Engineer: The target is a response regulatory domain-containing protein from Alphaproteobacteria: MSLPVPACPPDTELPDAIVRKTVLVIDDDITHRAVICRVADRAGFAAIGAETVEDAELLLGSHQFDCVTLDISLGARSGYDVLKALAKLGFDKPVLIVSGLDVAACRDAAEAARRLALDAVDPLQKPIDPAALRVRLDAARRRPGHIAV

The starting nanobody is: QVQLQESGGGLVQAGGSLRLSCAASGRSFSDYNIGWFRKAPGKEREFVAAILWRINRIYYADSVKGRFAFSRDNAKNTVYLQMNSLKPEDTAVYYCVARSIYFFSPNADSPGNYWGQGTQVTVSS

Here is the predicted structure of the unmutated complex.
Amino acid sequence: MSLPVPACPPDTELPDAIVRKTVLVIDDDITHRAVICRVADRAGFAAIGAETVEDAELLLGSHQFDCVTLDISLGARSGYDVLKALAKLGFDKPVLIVSGLDVAACRDAAEAARRLALDAVDPLQKPIDPAALRVRLDAARRRPGHIAV
Amino acid sequence: QVQLQESGGGLVQAGGSLRLSCAASGRSFSDYNIGWFRKAPGKEREFVAAILWRINRIYYADSVKGRFAFSRDNAKNTVYLQMNSLKPEDTAVYYCVARSIYFFSPNADSPGNYWGQGTQVTVSS
């Protein structure tokens, strides 16, 4: 007798992933992405990383993240494509730009995000200071609209 | 380091079903995002399905949605791919792939992957 194997188990069978706020970490550099994910995990997020705009768009289309961190310099494509995708989805959670660009360029990207009605927080430059990143992530985790029932 | 062993491949008639298994040793499946990829003759490796533990999501390639179901058994450190309504186009070597729990990509060429040896699935008309 052949029994179908069930699809994904109910959320209640994954105790940490379901109750924690989630963050999408968008960065094409494997080392920087790993650092950000680890800091986010320590800050109480369930973190998942994407290396390309296309992968980020796939994840954003199927899961409601509580925070996004974005490297505006995503290889051949601009992180602005991600900002447009977030705006199109009506994403209303914090967006943290993390980039190796100079301070003015980072601020310009954050301002562009705000013109798209995104909640862009103060950006960070690379190389990433883990303490400064932690402060940003802690603030993002506490934002209104994430009240558990 | 995780090691992966696939099983359950074989020959099946179109419209039939198979269930693939992937057992892990050395490390717990809960330390990785697990996926299935396939390689058909003359084609690039193609994403089939993946489970992302941190956000409790399963993703399917469009070509298999509604026909394939990904599941897991944590006690056995094993994942399954139930393949229903099989078509000749599903003929391929199917690979189980483990990746960082912090990472998702349908791109087979992304670095940092652990690949199983593969299991052949052949769907005859």
């Amino acid at each position: 007798m052949s029994l179908p194997v069930p699809a994904c188990p109910p959320d209640t069978e994954l105790p940490d992933a379901i109750v924690r706020k989630t963050v999408l970490v968008i960065d094409d550099d494997i080392t920087h992405r790993a650092v950000i994910c680890r800091v986010a995990d320590r800050a109480g997020f369930a973190a998942i990383g994407a290396e390309t705009v296309e992968d980020a768009e796939l994840l954003l289309g199927s899961h409601q993240f509580d925070c996004v961190t974005l490297d505006i310099s995503l290889g051949a494509r601009s992180g602005y494509d991600v900002l447009k995708a977030l705006a199109k989805l009506g994403f209303d959670k914090p967006v943290l730009i993390v980039s190796g660009l100079d301070v003015a360029a980072c601020r310009d990207a954050a301002e562009a995000a705000r013109r798209l009605a995104l909640d862009a927080v103060d950006p960070l430059q690379k190389p990433i200071d883990p303490a400064a990143l932690r402060v940003r992530l802690d603030a993002a985790r506490r934002r209104p609209g994430h009240i558990a029932v | 380091q995780v090691q992966l062993q696939e099983s359950g491949g074989g020959l099946v008639q179109a419209g039939g079903s198979l269930r693939l298994s992937c057992a892990a040793s050395g490390r717990s499946f809960s330390d990785y995002n697990i996926g299935w990829f396939r390689k058909a003759p003359g084609k690039e490796r193609e994403f089939v399905a993946a489970i992302l533990w941190r956000i409790n999501r399963i993703y399917y390639a469009d070509s298999v949605k509604g026909r394939f179901a990904f599941s897991r058994d944590n006690a056995k450190n094993t994942v399954y791919l139930q393949m229903n309504s099989l078509k000749p186009e599903d003929t391929a070597v199917y690979y189980c792939v483990a990746r960082s729990i912090y990472f998702f990509s349908p791109n087979a060429d992304s670095p940092g992957n652990y690949w199983g040896q593969g299991t052949q699935v052949t769907v005859s008309s």

How does it sit?

Analyst: All structures and outcomes here are computed predictions, with no assay behind them. Numbering runs sequentially along each chain, not by an antibody scheme. In the binder's CDR3, Y102 and F104 form backbone hydrogen bonds with G49 on a target strand, while their side chains rest against neighboring helices. In CDR2, I55 nestles among target T22, H63 and F65.

Engineer: Binder R54 touches target A46 and forms a salt bridge with D41, close to the positive R20. Binder F103 lies against target R33 and E51. What do R54N and F103E do?

Analyst: Predicted binding is improved, making this the current lead. N54 keeps the A46 contact and hydrogen bonds to the target's A47 backbone, while E103 forms a salt bridge with R33. Better charge matching may outweigh losing the D41 bridge and binder F104's backbone bond, though neither swap is isolated.

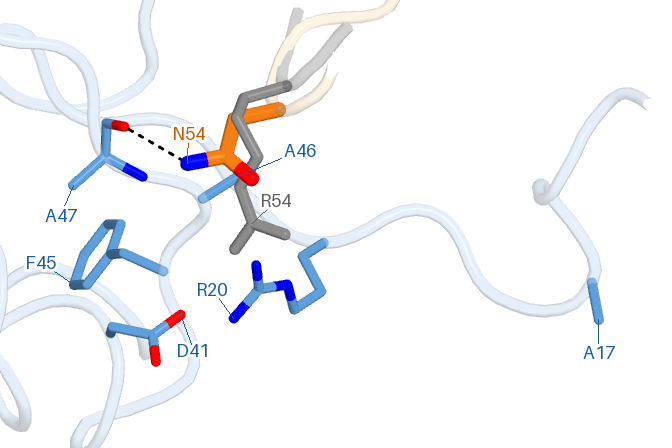
R54N is shown near target R20, D41, A46 and A47, with the old side chain gray, the new one orange and target residues blue. In every panel, a dashed line is a polar contact in that particular model; some don't hold up in repeat predictions, and the text doesn't count them.

Engineer: What about E103V and S105N? E103 pairs with target R33, and S105 hydrogen bonds to target D55.

Analyst: Predicted affinity is far lower, so the lead stays. No reliable pose emerges. Valine cannot form the salt bridge, a plausible cost, but S105N could also contribute.

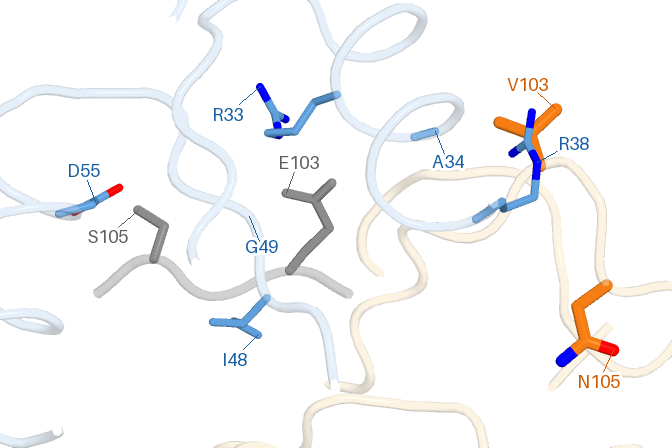
E103V and S105N are laid onto the earlier pose, with target R33 and D55.

Engineer: N54 contacts target A46 and A47, while Y59 touches target L58 and L59 and hydrogen bonds to S62. How do N54K and Y59V fare?

Analyst: Predicted binding is essentially unchanged, and neither swap is kept. In a shifted pose, K54 bridges to target D41 but sits near R20, and V59 touches only L58. Binder F104 regains its backbone bond while leaving target I48. The gains and losses may cancel.

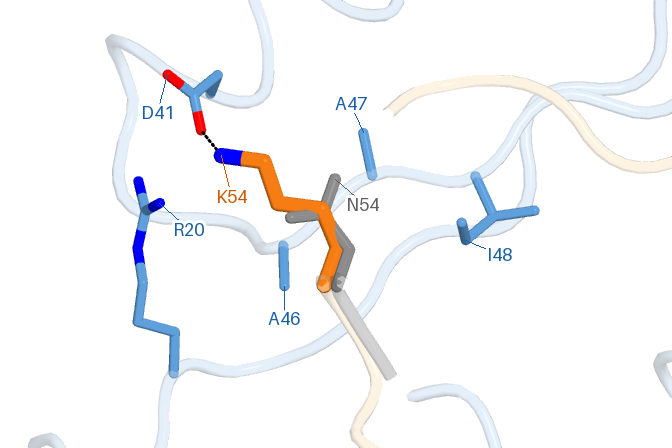
N54K is shown with target R20, D41 and A46.

Engineer: And I55P with F104I? I55 sits among target T22, H63 and F65, and F104 against target I48, L58 and L59.

Analyst: This variant underperforms badly in silico and is dropped. Its placement is too uncertain to read contacts from. Proline may distort CDR2, and branched isoleucine may fit poorly where a flat ring lay.

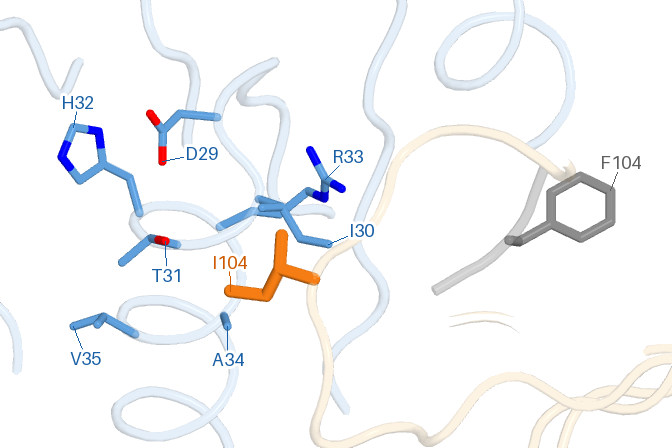
F104I is laid onto the earlier pose, with target I30, R33 and A34.

Engineer: P106 rests on target L58, and P111 grazes target E51. What follows from P106T and P111E?

Analyst: The pair is expected to enhance affinity and joins the current lead. The binder shifts, with T106 hydrogen bonding to target D55 through both backbone and side chain, and E111 lying against target I30. Binder F104 recovers its G49 bond and trades target I48 for D55, while binder S105 loses its D55 bond. Proline has no backbone NH to donate, so threonine plausibly suits this aspartate better, although the swaps share the credit.

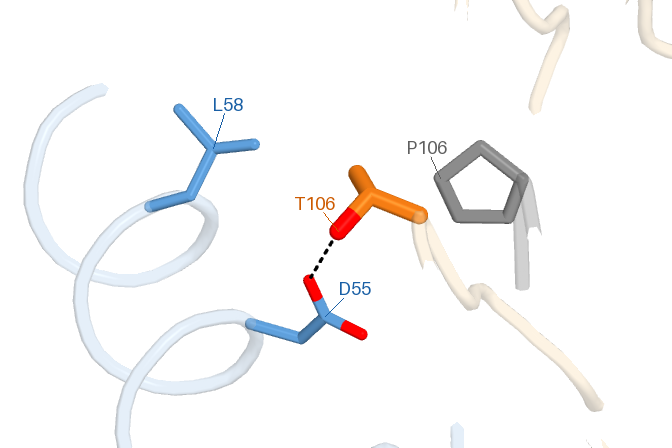
P106T is shown with target D55 and L58.

Engineer: I55 now touches target T22, I48 and H63. Y59 touches target L59 and hydrogen bonds to S62. What about I55V and Y59R?

Analyst: Predicted binding is reduced, so the lead holds. The pose moves, and V55 keeps those neighbors and adds target F65. R59 retains only a contact with S62, without the hydrogen bond, and binder L52 leaves target I48. Those losses may explain it, but the smaller valine cannot be excluded.

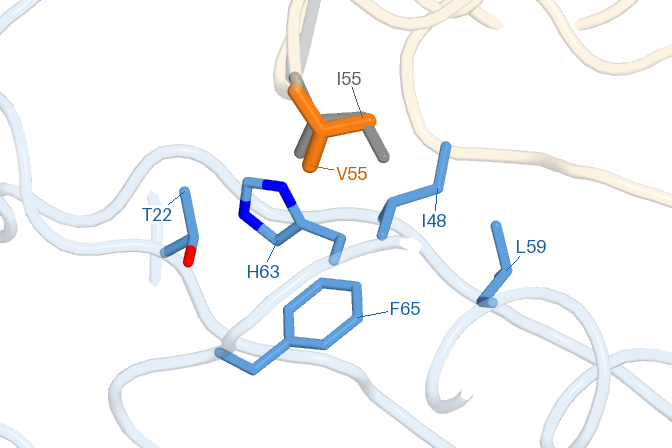
I55V is shown among target T22, I48, H63 and F65.

Engineer: N56 just brushes target T12, and R57 hydrogen bonds to the target's S62 backbone. How do N56D and R57L compare?

Analyst: Predicted affinity is higher, and this becomes the current lead. D56 has no stable partner, and L57 leans on S62. As the pose shifts, binder Y59 loses target L59 and its S62 bond, and binder F104 loses target L58. The contacts do not explain the gain.

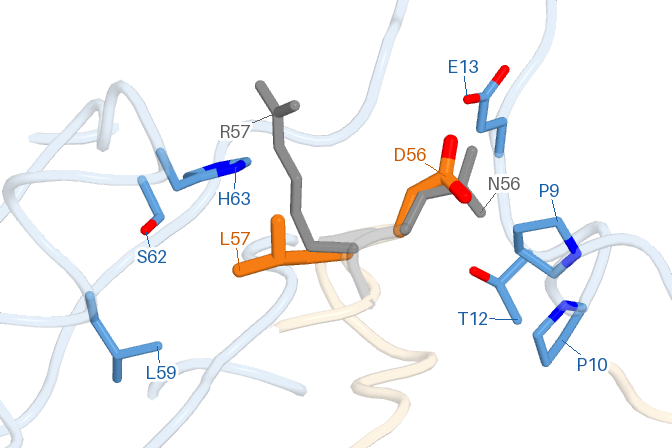
R57L and N56D are shown with target T12, E13, S62 and H63.

Engineer: S110 hydrogen bonds to target E51, and E111 lies against target I30. What happens with S110A and E111A?

Analyst: Predicted binding stays about level, and the lead is retained. Both alanines only skim those partners, suggesting that these contacts contribute little.

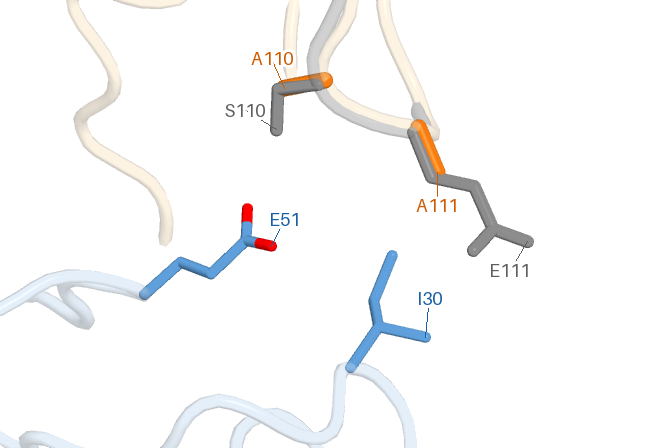
S110A and E111A are shown with target I30 and E51.

Engineer: And D56L with Y102W? D56 has no regular contact. Y102 touches target C37, D41 and A47, hydrogen bonding to D41 and the G49 backbone.

Analyst: Expected affinity is much the same, so neither is adopted. L56 also finds no partner. W102 loses the D41 hydrogen bond but keeps the other contacts and reaches target R38. This site seems to accept either aromatic ring.

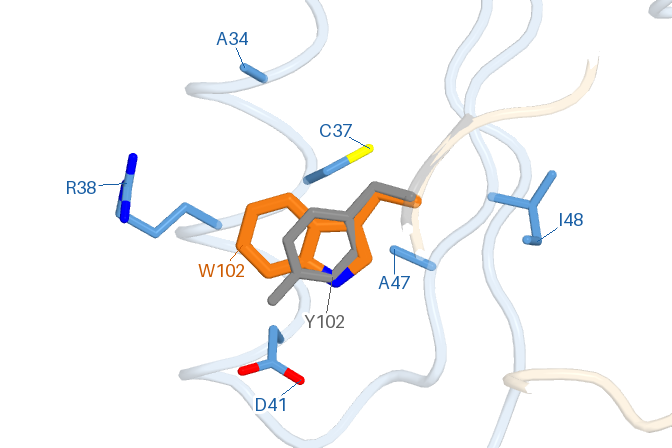
Y102W is shown with target C37, R38, D41 and A47.

Engineer: N33, in CDR1, grazes target I48. F104 rests on target D55 and L59 and bonds to G49. What do N33D and F104L give?

Analyst: Predicted binding is sharply reduced, and the lead stands. D33 makes no lasting contact, and L104 keeps G49 and L59 but loses D55. The shifted binder also loses packing against target F65, S62 and R33. Leucine may cover too little surface, though the added charge could matter too.

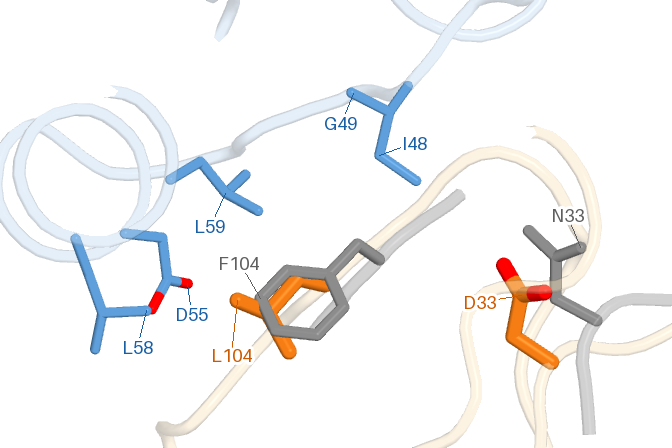
F104L and N33D are shown with target I48, G49, D55 and L59.

Engineer: What about L57F and F104G, where L57 touches target S62 and F104 covers target D55 and L59?

Analyst: They are expected to reduce affinity greatly and are discarded. There is no dependable pose. Glycine removes the ring and may loosen the loop, but any effect of L57F cannot be separated.

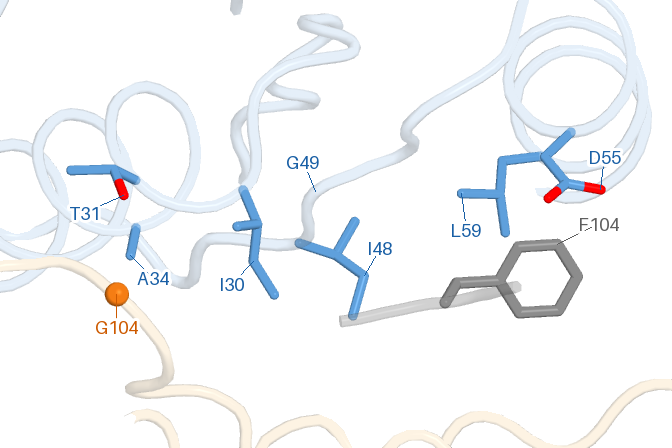
F104G is laid onto the earlier pose, with target G49, D55 and L59.

Engineer: E103 bridges to target R33, and F104 has those same partners. How do E103W and F104R do?

Analyst: The variant falls far below the current lead in silico and is set aside. With no trustworthy pose, I can only infer a cost from removing the salt bridge and putting a charge beside the target's hydrophobic L59.

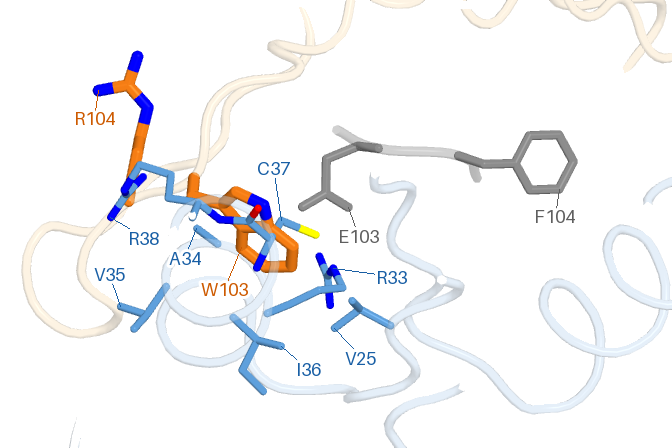
E103W and F104R are laid onto the earlier pose, with target R33, C37 and R38.

Engineer: Binder S28 and I34, in CDR1, make no consistent target contact. What about S28T and I34M?

Analyst: Predicted binding is about unchanged, as is the lead. Neither new residue engages the target, which probably explains it.

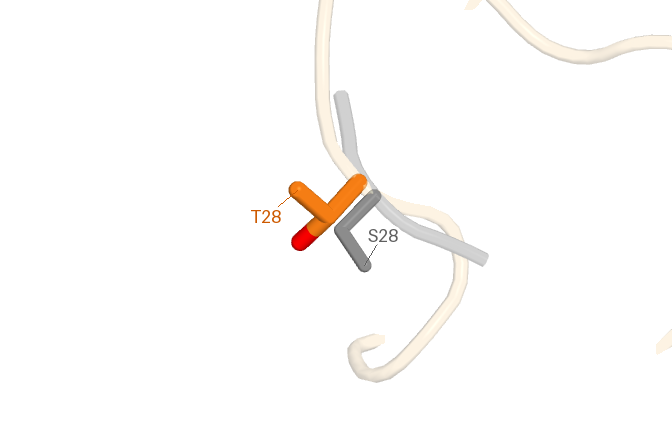
S28T is shown with the old binder laid onto the new pose and no target residue close enough to draw.

Engineer: Suppose F104L comes with E111K. F104 covers target D55 and L59, and E111 touches target I30.

Analyst: Predicted affinity is much lower, and neither is kept. L104 again keeps its backbone bond but loses D55, and K111 hardly reaches I30. Binder R99 gains a salt bridge with target E51, while binder Y59 and T106 lose packing. F104L is the likelier cause, since it fares poorly with two different companions, though it never appears alone.

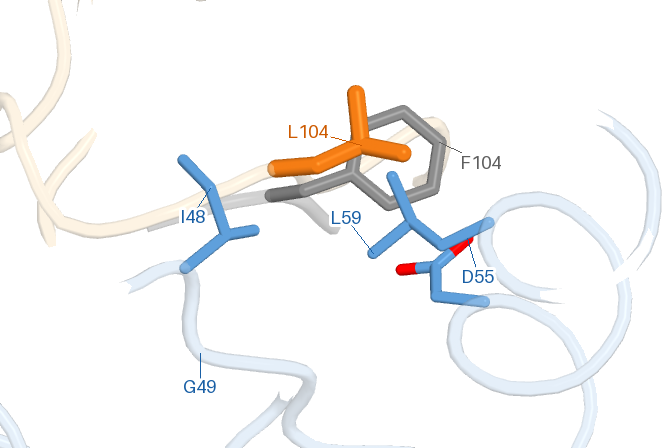
F104L is shown with target I48, G49, D55 and L59.

Engineer: N54 bonds to the target's A47 backbone, and S105 lightly touches target E51 and D55. What do N54I and S105K do?

Analyst: This variant underperforms in silico, so the lead remains. In a shifted pose, I54 lies against target A46 and I48 without the hydrogen bond, and K105 approaches the positive target R33. Binder F104 regains target L58, but binder L57 leaves S62. The lost bond and charge repulsion could both contribute.

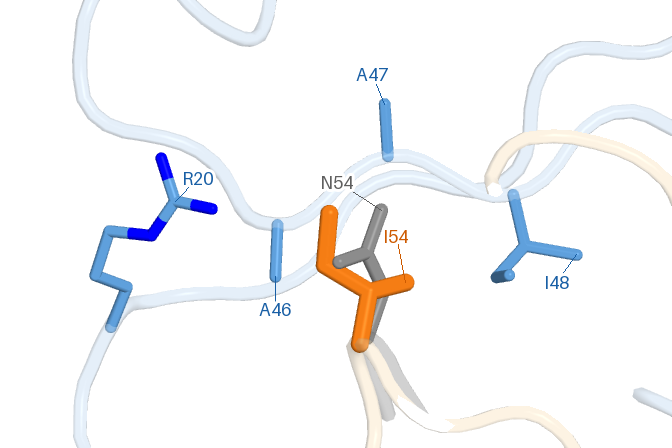
N54I is shown with target A46, A47 and I48, with the old binder laid onto the new pose.

Engineer: Which design is best overall?

Analyst: The one carrying R54N, N56D, R57L, F103E, P106T and P111E. Its predicted binding is far better than the start's, and its interface is confidently modelled. Its sequence is: QVQLQESGGGLVQAGGSLRLSCAASGRSFSDYNIGWFRKAPGKEREFVAAILWNIDLIYYADSVKGRFAFSRDNAKNTVYLQMNSLKPEDTAVYYCVARSIYEFSTNADSEGNYWGQGTQVTVSS

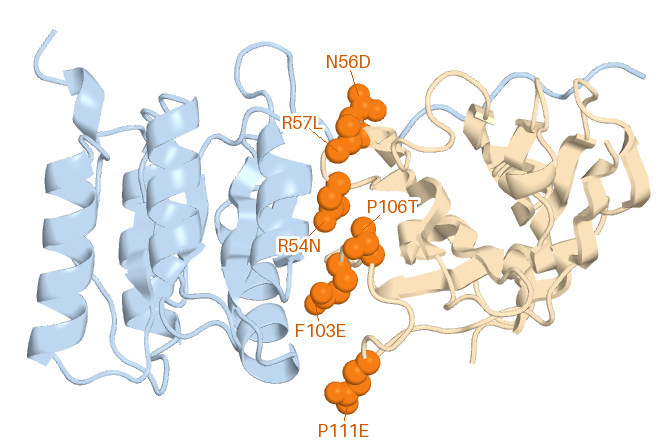
The final complex has the target pale blue, the binder pale orange and side chains that differ from the start as orange spheres.

Engineer: What does this target want from a binder?

Analyst: The predictions favor a CDR3 whose backbone pairs with target G49, with an aromatic ring at binder position 102 and phenylalanine at 104. Around that core, they favor an acid at 103 facing target R33 and a hydrogen bond donor at 106 facing target D55. In CDR2, they favor asparagine at 54 for the target's A47 backbone, isoleucine at 55 in the target patch around I48 and F65, and leucine at 57 alongside aspartate at 56. Binder positions 28, 34, 56, 110 and 111 appear more forgiving.

Because the swaps come in pairs, these individual preferences are inferences. The predictions argue most strongly against replacing F104, and also against removing the acid at 103, putting proline at 55 or adding positive charge near target R33.